The target is an NADH:ubiquinone oxidoreductase intermediate-associated protein 30 domain-containing protein from Vibrionaceae.

Target sequence: MPMLPYSLYTLISLWFLLASSLTLSSNANASDTAMIDLTKPNEYQLWRSTNDNVMGGISQGGVRYDGETSLFSGELSLENNGGFSSANRSIEIAPEMVEVALTFIGDGRTYQMRFASWNNGNRVTYKHEFTTEKGKQQTKTFKLEDFKATFRGRPVYNAPTLIAKDVKQLGVLIADKRAGSFELKLIKIEFQP

Starting binder sequence: DDDDDDDELAYLLFMELSTDEKEEVIIEFLRESGYPNVEEAYDRIRSLPPEQREDFLDIAFENFMDEKDDRKKIKKVIFKVVKNKLKKQ

All the structures and binding effects described here come from computation, and none has been measured.

The first design combines F56W and E62D, both in the binder's fourth helix, and the modelled interface deteriorates. Binder Phe56 sits against target Thr50, Val54, Met55 and Phe84. Tryptophan keeps those neighbours and adds a hydrogen bond to the backbone of target Asn51, while Asp62 retains glutamate's salt bridges to target Arg114 and Lys127. Elsewhere, binder Arg44 loses its hydrogen bond to the backbone of target Val54. The larger ring or the shorter acid may strain the fit, but the two effects can't be separated.

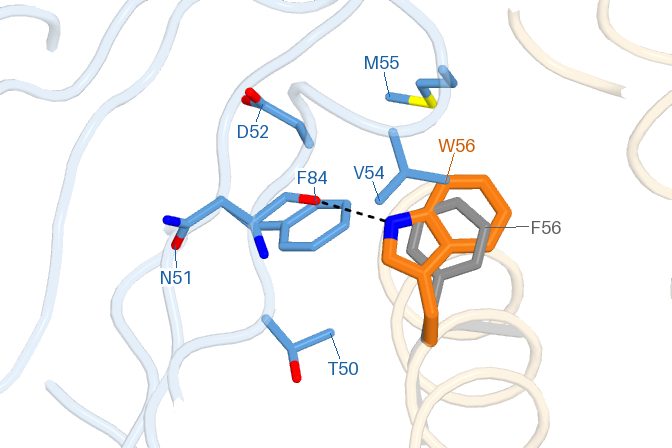
F56W beside target Thr50, Asn51, Val54, Met55 and Phe84, with the old side chain in gray, the new one in orange and target residues in blue. The close-ups each come from a single predicted structure, whose polar contacts are dashed; the description keeps to bonds found in a majority of the models.

With L30P, in the second helix, computed binding goes down sharply. Leucine only grazes target Met55, and proline does little more, brushing Met55 and Asn81. Proline lacks a backbone NH and tends to disrupt helices, so the damage is probably structural. Consistent with that, distant contacts shift, and binder Tyr11, Glu51 and Glu54 ease away from target Phe151, Gln169 and Arg123, respectively.

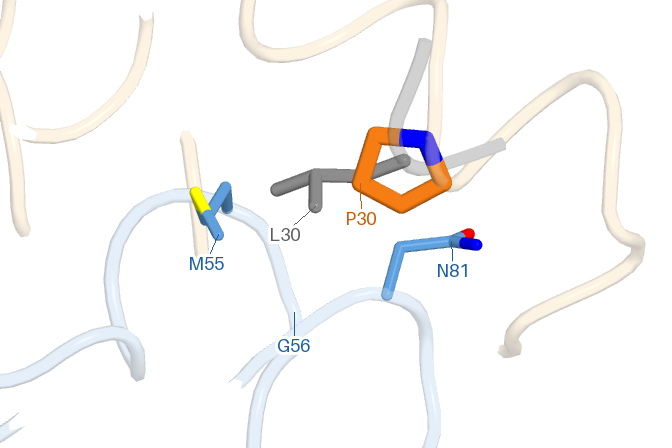
L30P near target Met55, Gly56 and Asn81, with the old binder laid onto the new pose.

E51A, in the fourth helix, leaves computed binding about where it was. The glutamate lies against target Gln169 and hydrogen-bonds to it, whereas alanine hardly reaches the target, so that bond appears dispensable. Binder Arg44 again loses its bond to the target's Val54 backbone, which suggests that this loss alone can't explain a setback.

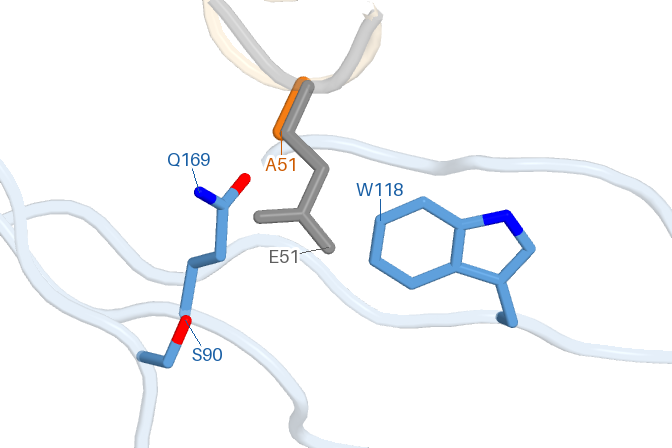
E51A with target Ser90, Trp118 and Gln169.

When D58S and A60I go into the fourth helix together, the modelled interface deteriorates badly. Binder Asp58 forms a salt bridge with target Arg123 and a hydrogen bond with Thr125, and the short, neutral serine gives up both. Ile60 presses on target Met55 and Phe84, which alanine only skims. Binder Asp66 also loses its salt bridge to target Lys177. The missing charge and crowding at position 60 are both plausible causes.

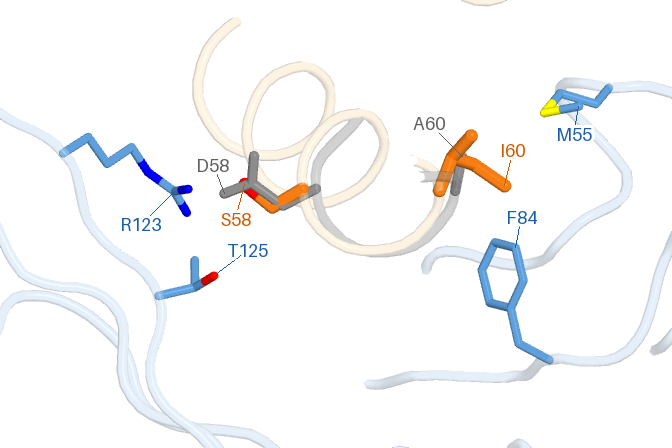
D58S and A60I among target Met55, Phe84, Arg123 and Thr125.

Computed binding drops steeply with E62K alone. In the parent sequence, still the starting binder, Glu62 pairs with target Arg114 and Lys127. The variant can't be placed reliably on the target, so there are no new contacts to read. The likely explanation is that lysine brings a positive charge to a site that is already positive, turning attraction into repulsion.

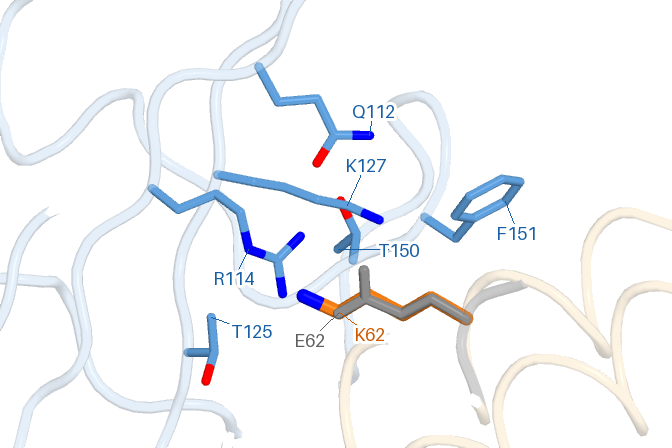
E62K laid onto the earlier design's pose, near target Arg114, Thr125 and Lys127.

The next design pairs F56V with I59V, and the modelled interface deteriorates severely. Binder Phe56 and Ile59 lie about a helical turn apart and share target Phe84, with Phe56 also covering Val54 and Met55, and Ile59 reaching Leu173. No trustworthy binding arrangement emerges for the variant. Shrinking both side chains probably leaves this hydrophobic patch underfilled, though either edit could account for most of the loss.

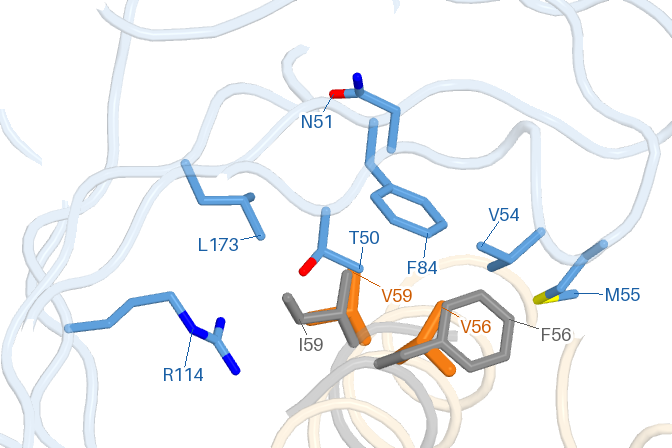
F56V and I59V with target Val54, Met55, Phe84 and Leu173.

L12Y in the first helix and A41L in the third send computed binding down. Like leucine, Tyr12 only skims target Val156 and Tyr157, although it extends to Asn158. Leu41 rests on target Met55 just as alanine does, and binder Glu16 picks up a hydrogen bond to target Asn122. The extra bulk gains little, but the contacts don't explain the decline.

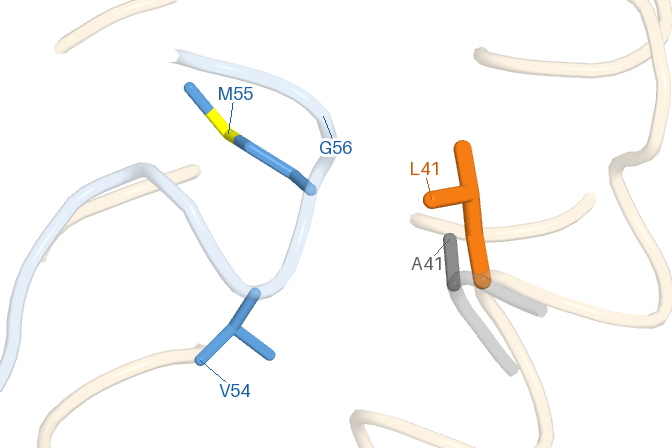
A41L beside target Val54, Met55 and Gly56.

For E51Q with F64H, both in the fourth helix, the modelled interface deteriorates. Gln51 stays against target Gln169 without glutamate's hydrogen bond, and His64 takes over phenylalanine's contact with target Met55. The salt bridge from binder Asp66 to target Lys177 also goes. Since position 51 tolerates alanine, a polar histidine against methionine is the more natural suspect, but it isn't tested alone.

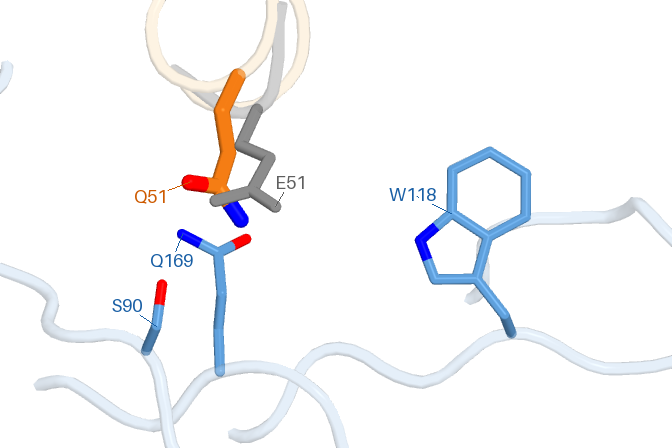
E51Q with target Ser90, Trp118 and Gln169.

A60R lowers computed binding. Arginine reaches much further than alanine, lying along target Met55 and Phe84 and hydrogen-bonding to the backbone of Asn81. Meanwhile binder Asn63 loses its own bond to that backbone and its contact with Phe84, so the new residue seems to displace a neighbour. Together with the design containing A60I, this suggests that position 60 has little room to spare.

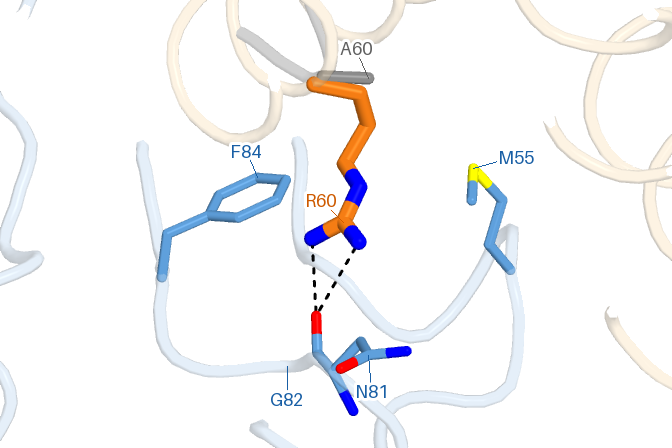
A60R near target Met55, Asn81, Gly82 and Phe84, with the old binder laid onto the new pose.

Combining L48F and F56Y makes computed binding fall a long way. Binder Leu48, in the loop before the fourth helix, shares target Val54 with Phe56. The prediction can't settle on a placement for this variant. A bigger ring at 48 could crowd Val54, and a hydroxyl at 56 could be buried without a partner, but both explanations are conjecture.

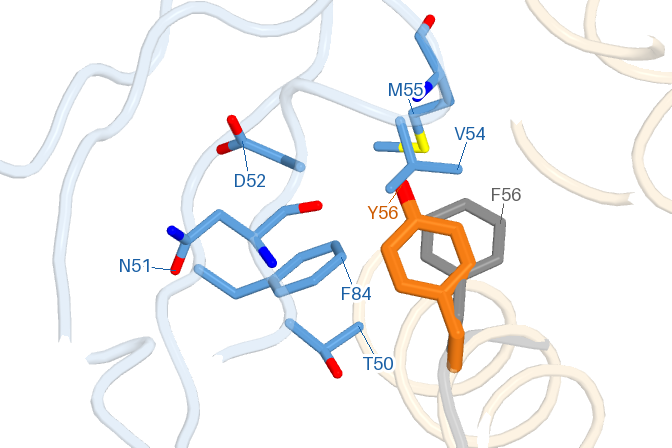
F56Y laid onto the earlier design's pose, among target Thr50, Val54, Met55 and Phe84.

With D70K, in the fifth helix, the modelled interface improves. Aspartate scarcely reaches target Asn81, while the longer lysine lies against it. Binder Phe29 and Phe64 also close in on Asn81, and Leu30 meets target Met55, although binder Asn63 loses its bond to the Asn81 backbone. No new salt bridge appears, so the benefit may come from a snugger fit around this target loop. The parent sequence now carries D70K.

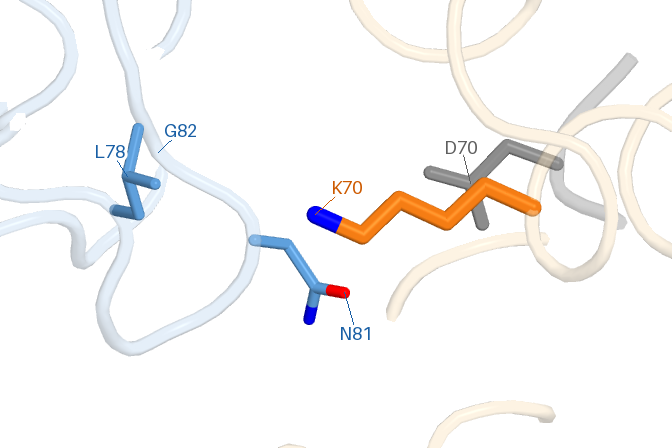
D70K beside target Leu78, Asn81 and Gly82.

F56L makes no appreciable difference to computed binding. Leucine keeps phenylalanine's contacts with target Thr50, Val54 and Phe84, giving up only Met55. An aromatic ring therefore seems unnecessary here, provided the side chain is hydrophobic and fills enough of the space. The parent sequence keeps Phe56.

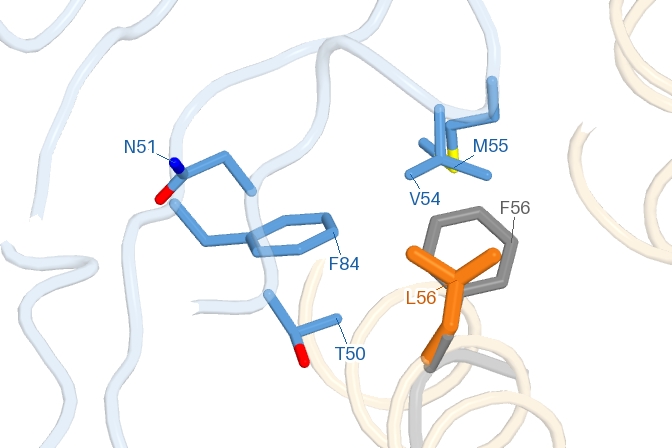
F56L among target Thr50, Val54, Met55 and Phe84.

The modelled interface deteriorates when E51T and Q52W are made together, early in the fourth helix. Thr51 largely lets go of target Gln169, much as alanine does. Binder Gln52 hydrogen-bonds to target Thr50 and the backbone of Ser49, and tryptophan trades these for a bond to the backbone of Arg48 and contact with Asn88. Glutamine may suit this polar strand better, though the threonine could also contribute to the loss.

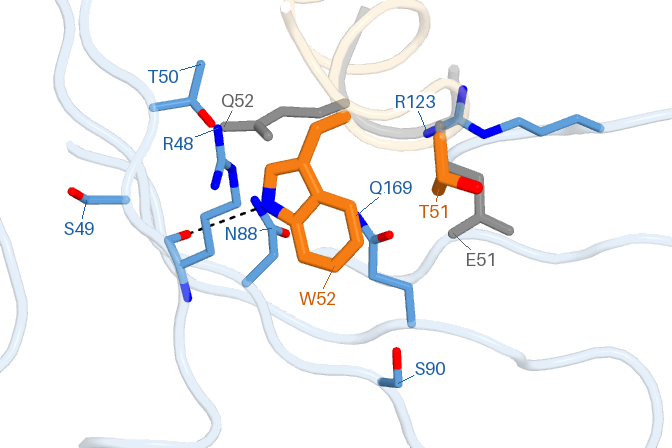
Q52W and E51T with target Arg48, Ser49, Thr50, Asn88 and Gln169.

M15K with Y35Q leaves the modelled interface about as good as before. In the first helix, binder Met15 has no consistent partner, and lysine merely brushes target Thr125. Tyr35, in the loop after the second helix, rests on target Gly56 in the current parent sequence. Glutamine instead hydrogen-bonds to target Asn81 and to the backbones of Met55 and Asn80, while binder Leu30 slips off Met55. The new bonds bring no net gain in this pairing, and neither edit is kept.

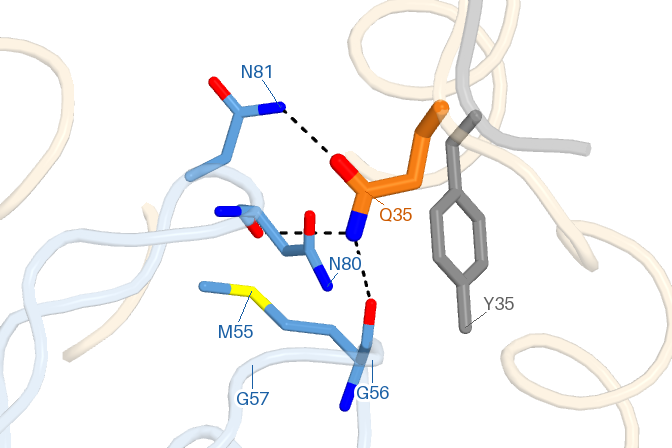
Y35Q near target Met55, Gly56, Asn80 and Asn81.

E8Y with Y35Q raises computed binding. Binder Glu8, in the first helix, makes no lasting contact, whereas tyrosine lies against target Phe151, Arg154 and Pro155 and hydrogen-bonds to the Pro155 backbone. Such a surface suits a flat ring with a polar tip. Binder Asp5 gains a salt bridge to target Arg154, and Gln35 makes the same bonds as in the previous design. That comparison hints at a role for Tyr8, but neither edit is tested alone, so the gain belongs to the pair. Both join the parent sequence.

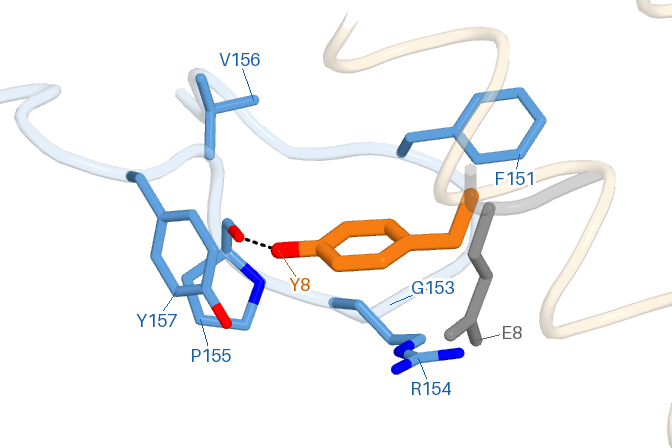
E8Y with target Phe151, Arg154, Pro155 and Val156.

Tried on this updated parent sequence, F56L again leaves computed binding essentially level. Leucine holds target Thr50, Val54 and Phe84 and releases Met55, which binder Ala60 now touches, perhaps making up the difference. At target Asn81, binder Leu30 moves in as Lys70 moves away. Phe56 stays.

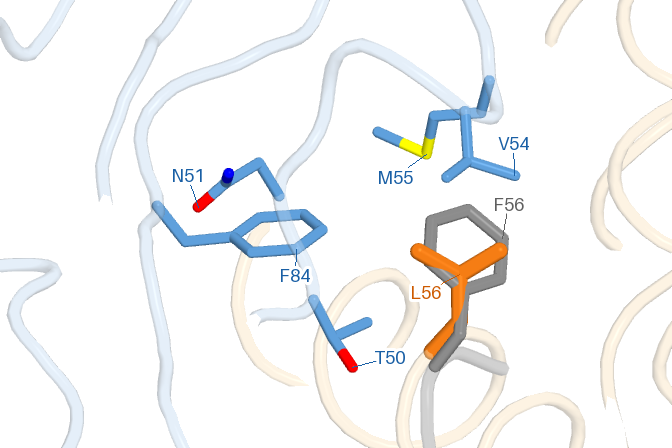
F56L with target Thr50, Asn51, Val54, Met55 and Phe84.

S33A, in the second helix, produces no real change in the modelled interface. Serine and alanine both sit at the fringe of target Asn81, so the hydroxyl apparently contributes little. Elsewhere, binder Gln52 gains a hydrogen bond to target Arg48 and binder Leu12 loses touch with target Tyr157. The edit isn't carried forward.

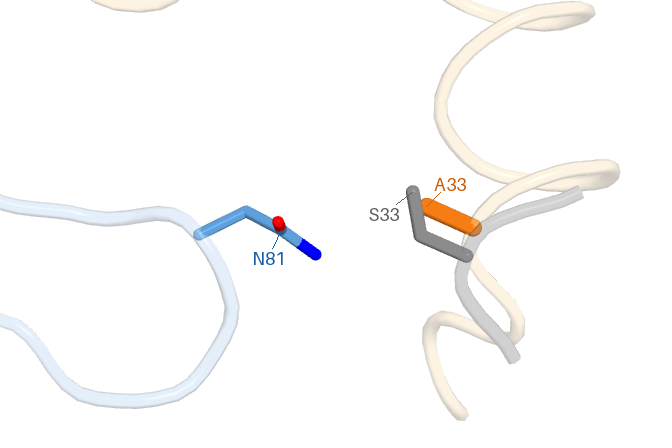
S33A beside target Asn81.

The best design overall carries E8Y, Y35Q and D70K. Its computed binding is far above that of the starting binder, and its interface is predicted with confidence.

Final binder sequence: DDDDDDDYLAYLLFMELSTDEKEEVIIEFLRESGQPNVEEAYDRIRSLPPEQREDFLDIAFENFMDEKDKRKKIKKVIFKVVKNKLKKQ

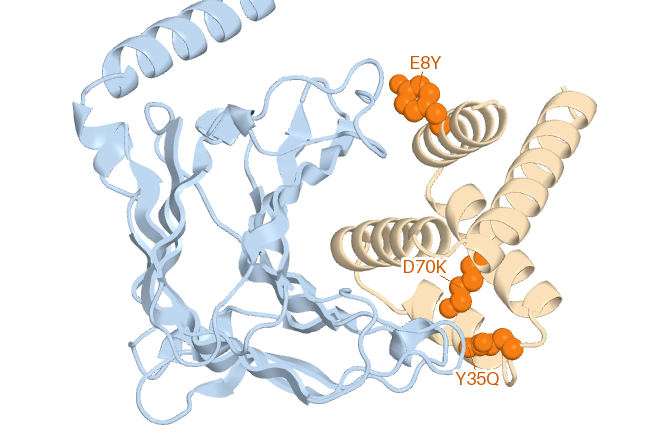
The whole final complex, with the target in pale blue, the binder in pale orange and the side chains that differ from the start as orange spheres.

For this target, the predictions favor a hydrophobic centre over target Val54, Met55, Phe84 and Leu173. Binder position 56 works with phenylalanine or leucine, supported by Ile45, Leu48, Ile59 and Phe64, while position 60 seems best left small. Around that centre they favor acids at binder positions 55, 62 and 66, facing target Arg123, Arg114 with Lys127, and Lys177, respectively. Binder Asp58 and Gln52 also look worth keeping, though each was changed only alongside another edit.

At the edges, the models favor lysine over aspartate at binder position 70, by target Asn81. They also favor the combination of Gln35, bonding to the target's Asn80 and Asn81 loop, and Tyr8, which joins binder Tyr11 on target Phe151. Binder positions 33 and 51 accept alanine at no apparent cost.

The clearest things to avoid are a positive charge at binder position 62, proline at 30 and arginine at 60. Shrinking 56 and 59 together, or enlarging 48 and 56 together, is also predicted to be very costly. An added hydrogen bond is no guarantee of progress, since several designs gain one and still lose computed binding.